User: The target is an HNH nuclease domain-containing protein from Pseudomonadota, possibly just one domain of it.

Target sequence: MYNSALNKYAEYLQEGFDSDIESDVEAIMEDGYASNTEKASLLKTRIGQGNFRQKLIALWGGCAVTGYKDTSMLVASHIKPWRASSNAERLDRFNGLLLLPTLDKAFDSGLISFDAAGKVLISPLLQEPGTLGVSPDMKVKLQAEHQEYMHFHREQVFRDT

Starting minibinder: SEMERFLRRVNNAKNMEEALTIMVKQFVILLSRVRAAGDDRRRLRQVLRDLKMVERAVEEQRAKYNNDPQITMLLFIVRSRIAKLEERLRQ

This is the structural model for those sequences.
């Protein structure tokens, strides 16, 4: 196990996205200590970081719950939290919802989740859900590939009590 | 051959994620060979031929997966590196 320059570089790429992708590819290839397998993993991560939001826009077309279309107002939200995800899971378009900011905050905080049918689950800890635009008839259209991630969210993130 | 095995593996991939992993790994292997070849033009021309096989495989996978943004980004990177190598070989 390495607390290596590759791990630190991967964390940098995930936090800052203004980098020129060609420059980042060159930096990855210039690392004399990384194996080709490690370089391939990092390059795949870099490709996915630059495109995670775009993949969610392509998949969802708008807010996953409300259908709101102006994507400049929407947040790309991981279903299985980034810290709990493998690098592959962090990049997977099915590990994400495109959400209005209020819904993203509620979802990330475990104040809402969704069941296997995609119907919203509302935490008893969420105060005045209607004021926040959260109603019990809300749903998302989940594909089969979403189900394992949403199961994690329900079990590990959602605040049932 | 190595490239025949690569093409078989990418064409038999179970899903887009596996296809992308196979293509990125082969691309990195070939980039490492460009670096190792230095100014050996014979080795560089062989790697260029192999890179063009990767480019074609990536193009086919992009079409198969409806212009997936990750595959499209990989295609951009592969094409950029091919163009750079072609320019080196003209000099």
């Amino acid at each position: 196990m390495y607390n290596s320059a590759l791990n630190k570089y991967a964390e940098y790429l995930q936090e800052g996205f203004d980098s020129d992708i060609e420059s980042d590819v060159e930096a990855i290839m210039e690392d004399g200590y990384a194996s080709n397998t490690e370089k391939a993993s990092l390059l795949k991560t870099r490709i996915g970081q630059g495109n995670f939001r775009q993949k969610l826009i392509a998949l969802w077309g708008g807010c996953a719950v409300t259908g709101y279309k102006d994507t400049s107002m929407l947040v790309a939200s991981h279903i299985k939290p980034w810290r709990a995800s493998s690098n592959a899971e962090r990049l997977d378009r099915f590990n994400g919802l495109l959400l209005l900011p209020t819904l993203d905050k509620a979802f990330d905080s475990g104040l809402i989740s969704f069941d296997a049918a995609g119907k919203v689950l509302i935490s008893p800890l969420l105060q005045e859900p209607g004021t926040l635009g959260v109603s019990p008839d809300m749903k998302v259209k989940l594909q089969a590939e979403h189900q394992e991630y949403m199961h994690f969210h329900r079990e590990q993130v959602f605040r049932d009590t | 051959s190595e490239m025949e095995r690569f093409l078989r593996r990418v064409n038999n991939a179970k899903n887009m994620e596996e296809a992308l992993t196979i293509m990125v790994k082969q691309f990195v292997i070939l980039l490492s060979r460009v670096r190792a070849a230095g100014d050996d033009r014979r080795r560089l021309r062989q790697v260029l031929r192999d890179l063009k096989m990767v480019e074609r495989a990536v193009e086919e996978q992009r079409a198969k997966y409806n212009n997936d943004p990750q595959i499209t980004m990989l295609l951009f990177i592969v094409r950029s590196r091919i163009a750079k190598l072609e320019e080196r070989l003209r000099q």

Reply: All structures and effects on binding here come from a computer model's assessment of the interface, not from measurement.

User: What does Q70S do in the binder's helix 4?

Reply: It scores level with the starting design and is not kept. Q70 rests against target I47; serine keeps that contact and hydrogen-bonds to the I47 backbone and to Q49. The binder also shifts, losing links to target T37 and E26, which may offset the gains.

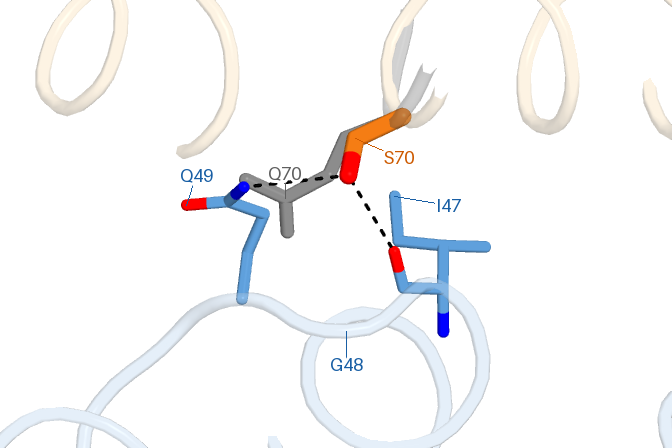
Q70S near target I47, G48 and Q49, with the old binder overlaid on the new pose, the old side chain gray, the new one orange and target residues blue. In every panel, a dashed line is a polar contact in that particular model; the text counts only contacts that most of the models share.

User: And V28L, in helix 2?

Reply: The calculation strongly disfavors it. V28 nestles among target M29, N36, K39 and A40. Leucine reaches L43 but leaves M29 and N36, and binder S32 loses its hydrogen bond to N36. The site seems to suit a compact side chain.

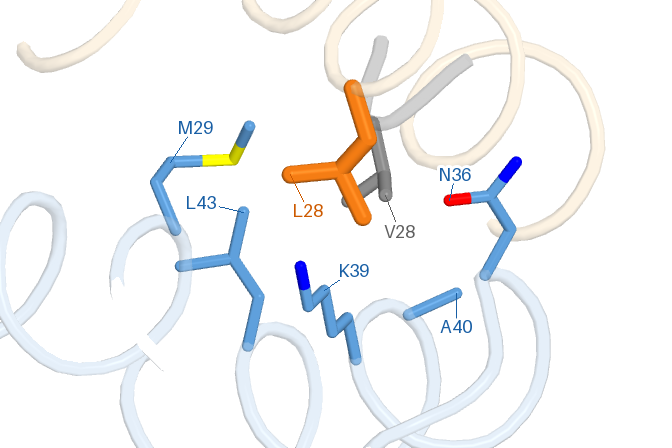
V28L with target M29, N36, K39, A40 and L43.

User: What about I77A, in helix 4?

Reply: The score hardly moves. I77 lies on a hydrophobic patch of target I21, V25 and I47, while alanine only grazes the first two. Salt bridges to target E22 and E26 also go, so the contacts don't explain this tolerance.

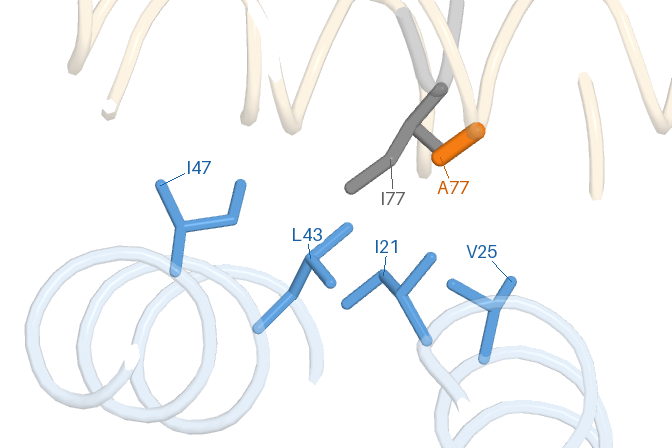
I77A with target I21, V25, L43 and I47.

User: How does M73I fare?

Reply: It scores about the same as the start, so methionine stays. M73 touches target I21 and I47, and isoleucine touches I47 and G50, apparently an even trade.

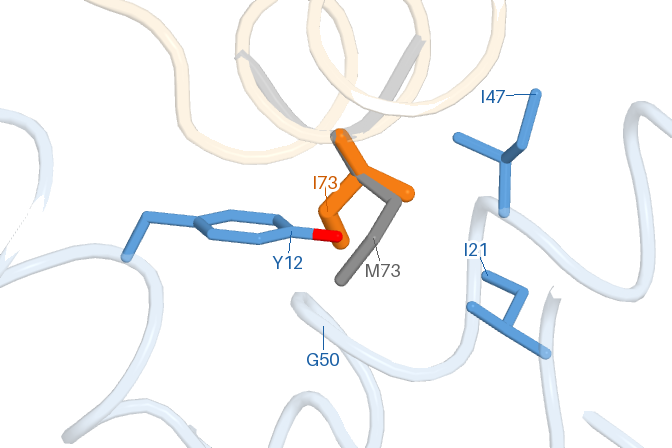
M73I, overlaid on the new pose, with target Y12, I21, I47 and G50.

User: What happens with I77F?

Reply: This variant scores below the start. Phenylalanine meets the same target residues as isoleucine: I21, V25 and I47. Since alanine is tolerated, excess bulk may be the difficulty, though the contacts themselves show no cause.

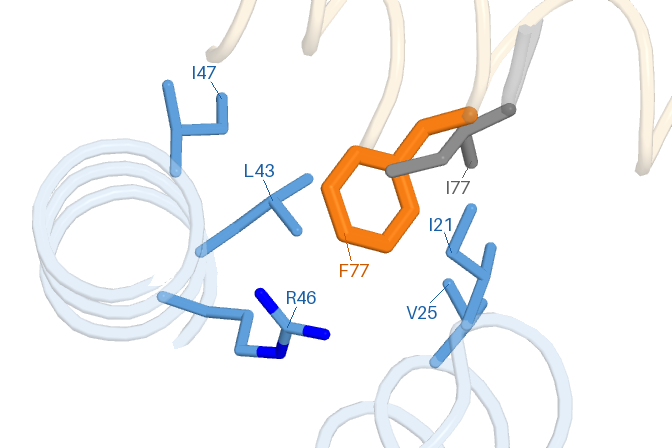
I77F with target I21, V25, L43, R46 and I47.

User: Suppose E17F, K25L and I77T come together?

Reply: They are heavily disfavored, and the model cannot place the binder reliably. The changes remove the groups that form E17's salt bridge to target K44 and K25's hydrogen bond to T37, and make position 77 more polar. No single change can be blamed.

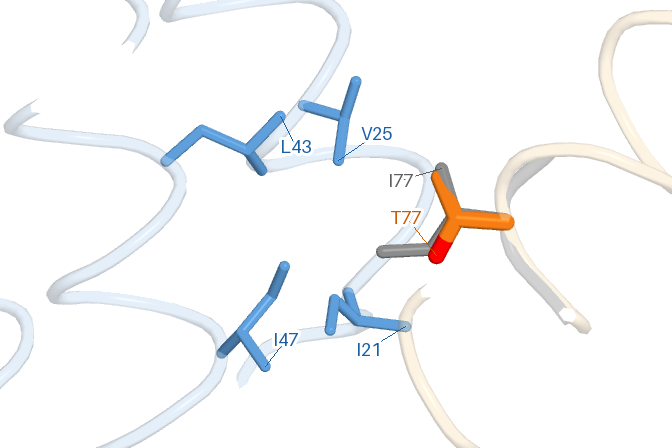
I77T, laid onto the earlier design's pose, with target I21, V25, L43 and I47.

User: What does L20F do in helix 2?

Reply: The calculation has no real preference. L20 leans on target K44, and phenylalanine extends to I47 as well. Binder K25 meanwhile loses its hydrogen bond to T37, and the variant is set aside.

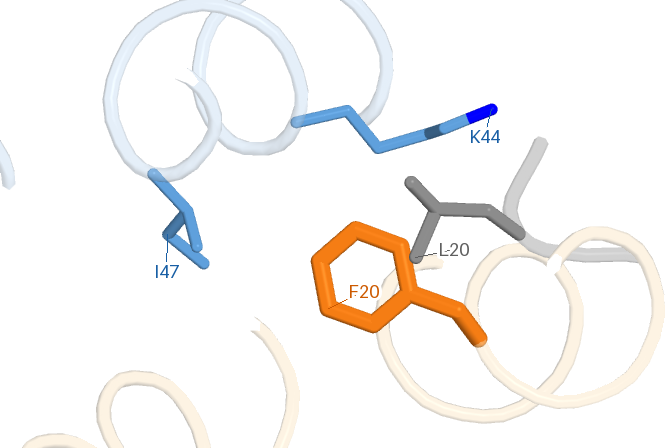
L20F with target K44 and I47.

User: And K25L alone?

Reply: It is favored and becomes the best design so far. Lysine hydrogen-bonds to target T37 and touches A40; leucine gives up that bond and sits against N36 and A40. Nonpolar packing is probably worth more here than a hydrogen bond from a flexible, charged side chain.

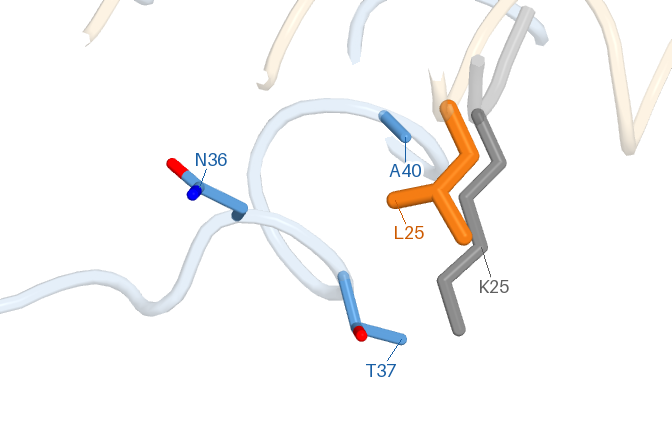
K25L with target N36, T37 and A40.

User: What does P69T add to that design?

Reply: It leaves the score essentially unchanged and is not adopted. Proline and threonine both only brush target N51, suggesting that this helix 4 position contributes little directly.

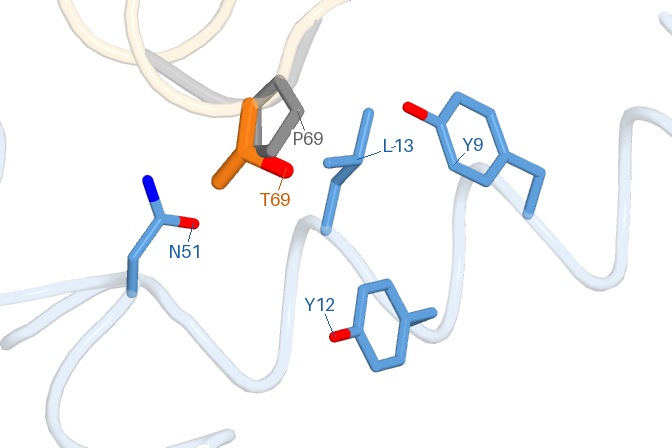
P69T, overlaid on the new pose, with target Y9, Y12, L13 and N51.

User: How about V24I, in helix 2?

Reply: It ties with the best design so far, so valine remains. Isoleucine keeps valine's contacts with target A40 and L43 and adds K44 and I47. However, binder L20 loses K44, so the packing may simply be redistributed.

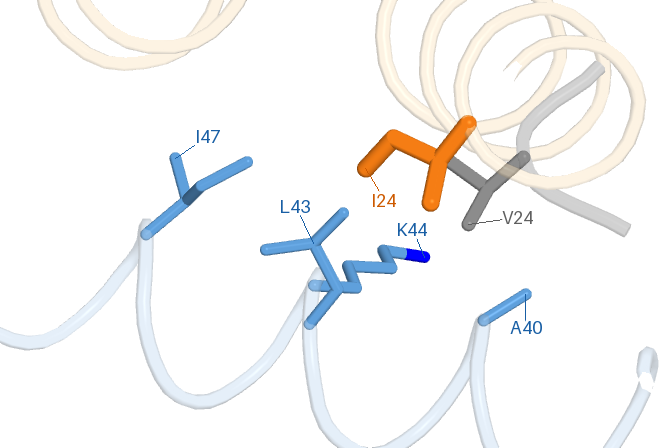
V24I with target A40, L43, K44 and I47.

User: And R81H, in helix 4?

Reply: It is neither favored nor disfavored. Arginine's salt bridge to target E26 gives way to a histidine hydrogen bond with E22. Either polar link seems to serve along this acidic stretch, and arginine stays.

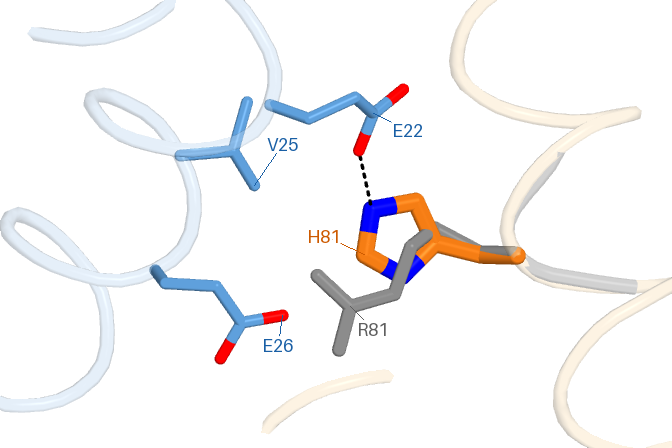
R81H, overlaid on the new pose, with target E22, V25 and E26.

User: What about F27L, P69G and Q70M together?

Reply: This variant scores above the best design so far, and all three changes carry forward. Position 27 mostly withdraws from target L43, and position 69 still only skims N51. M70 reaches G48 and N51 in addition to glutamine's partner I47, while binder R81 gains contact with V25. Methionine's broader packing is a plausible contributor, but no variant isolates it.

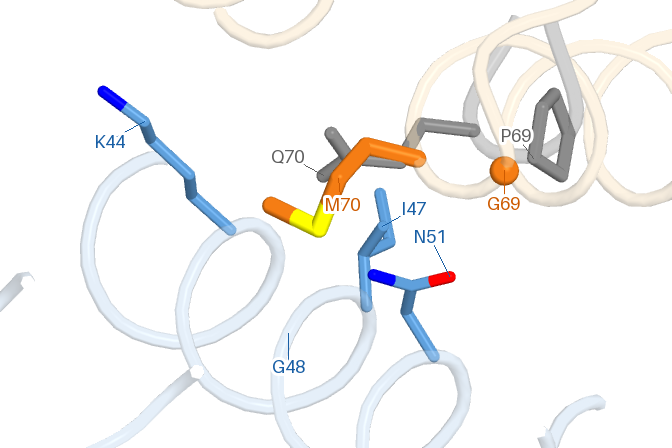
Q70M and P69G with target K44, I47, G48 and N51.

User: How does M73I do in this background?

Reply: Here the calculation favors it, making it the best design so far. M73 now rests only on target G50, whereas isoleucine covers I47, G50 and N51. The same change was neutral earlier, so the intervening changes appear to have altered what fits here.

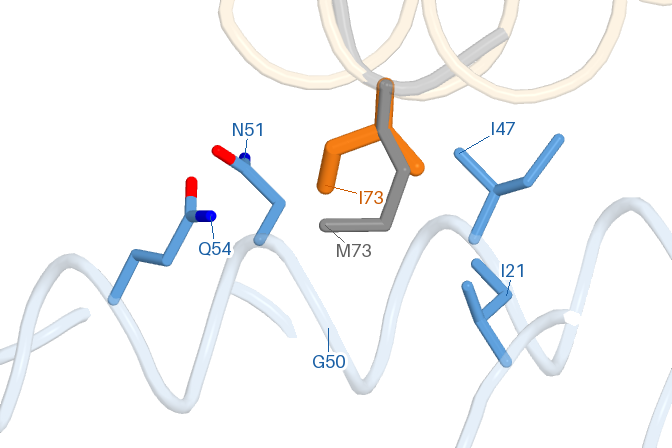
M73I with target I21, I47, G50, N51 and Q54.

User: What do E17R, I29R and I73V do?

Reply: Together they score far below the best design so far. R17 forfeits the salt bridge to target K44 and just grazes L91, R29 nearly loses isoleucine's contact with N36, and V73 retains only I47. Both the charge reversal and the thinner packing could contribute.

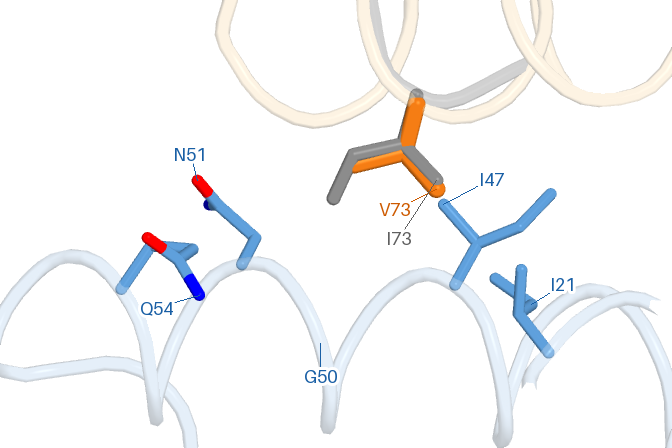
I73V with target I21, I47, G50, N51 and Q54.

User: And I73S by itself?

Reply: The calculation disfavors it by a wide margin. Serine loses target G50 and N51 and scarcely reaches I47, and binder I77 comes away from V25. A small polar side chain probably cannot replace isoleucine's hydrophobic cover, even with a new salt bridge from binder R81 to E22.

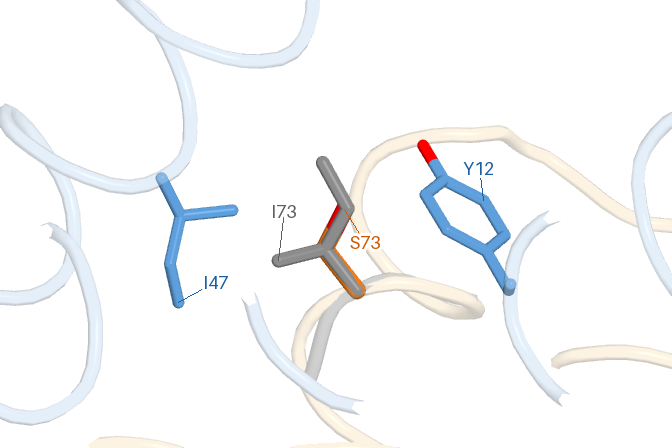
I73S, overlaid on the new pose, with target Y12 and I47.

User: How do L25K, V34L and I73R fare?

Reply: The variant scores far below the best design so far. K25 loses target N36 and hardly meets A40, while position 34 has no lasting contact either way. R73 gains a salt bridge to target D18, contact with I21 and a hydrogen bond to the I47 backbone, but leaves G50 and N51. Binder E17 also loses its bridge to K44. The new polar links apparently do not compensate, though the blame cannot be divided.

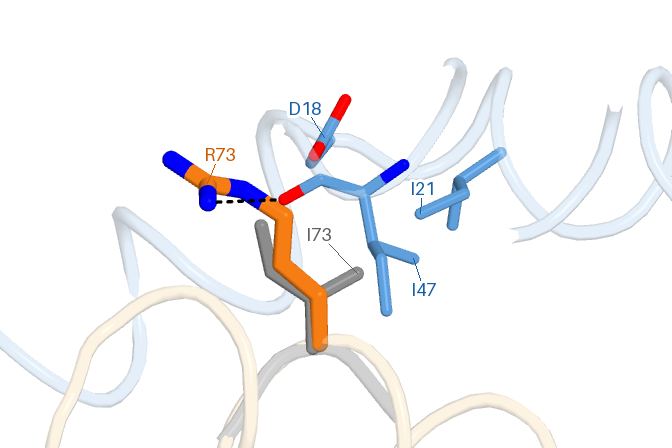
I73R, overlaid on the new pose, with target D18, I21 and I47.

User: What about L20V, L25F and V28L?

Reply: The combination is disfavored. V20 loses target K44, F25 keeps N36 but not A40, and L28 again trades M29 and N36 for L43. Binder S32's hydrogen bond to N36 disappears too. This echoes V28L alone, although the other changes may matter.

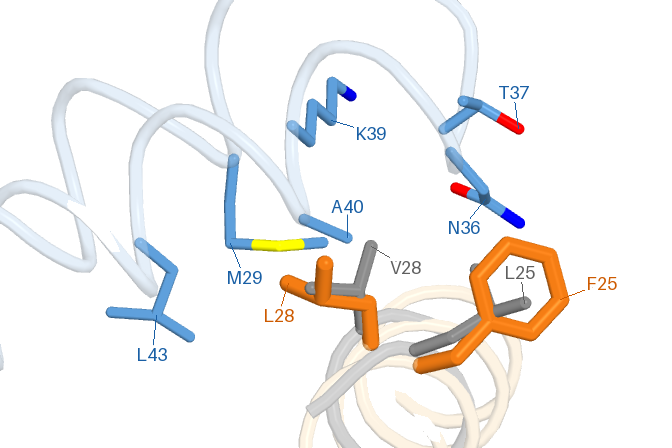
V28L and L25F with target M29, N36, T37, K39, A40 and L43.

User: And L20Y, L31V and I73P?

Reply: They score far below the best design so far. Y20 still touches target K44 and V31 still touches M29, but P73 exchanges G50 and N51 for target F17, keeping I47. Binder E17 and S32 lose their polar links to K44 and N36. Proline may distort helix 4, though its effect is not isolated.

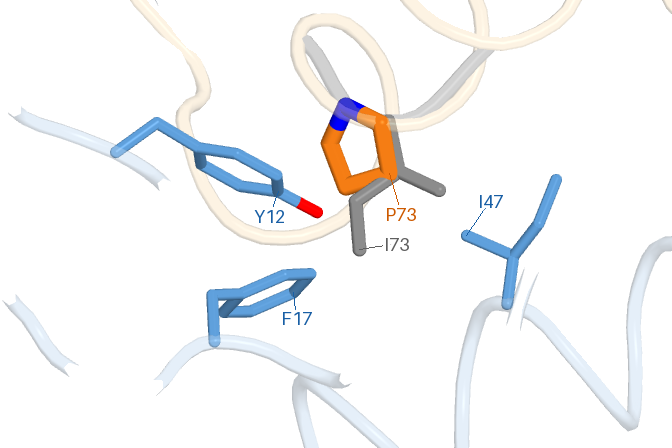
I73P, overlaid on the new pose, with target Y12, F17 and I47.

User: Which design is best overall?

Reply: The one carrying K25L, F27L, P69G, Q70M and M73I. It scores far above the start and has a confidently predicted interface.

Final sequence: SEMERFLRRVNNAKNMEEALTIMVLQLVILLSRVRAAGDDRRRLRQVLRDLKMVERAVEEQRAKYNNDGMITILLFIVRSRIAKLEERLRQ

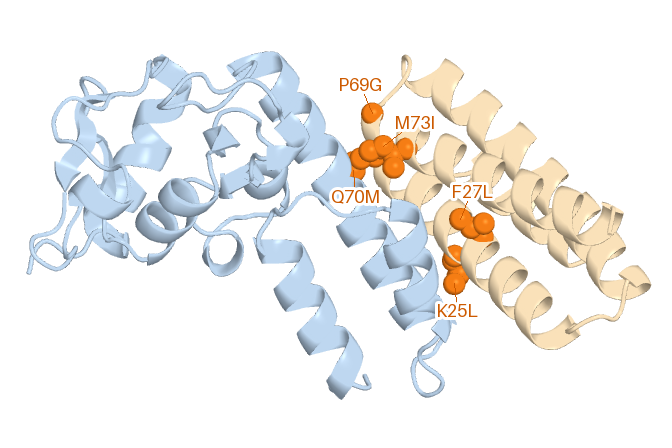
The final complex, with the target pale blue, the binder pale orange and side chains that differ from the start as orange spheres.

User: What does this target want from a binder?

Reply: The predictions favor two helices presenting mostly medium-sized hydrophobic side chains. On binder helix 2, they prefer leucine at 25 against target N36 and A40, and compact valine at 28 among M29, N36, K39 and A40. On helix 4, they prefer isoleucine at 73 over target I47, G50 and N51, in a design with M70 alongside, whose own contribution is uncertain.

Polar links surround this packing: binder E17 and T21 to target K44, S32 to N36, S80 and K84 to E22, and R81 to E26. Their individual worth is less clear, but variants that replace E17 or lose its salt bridge all score poorly, each with several changes. Binder positions 20, 24, 69 and 81 each tolerate a substitution, and 77 accepts alanine.

The calculations argue against leucine at 28, phenylalanine at 77 and serine at 73. Valine, arginine and proline at 73 are also suspect, though each appears only in combination.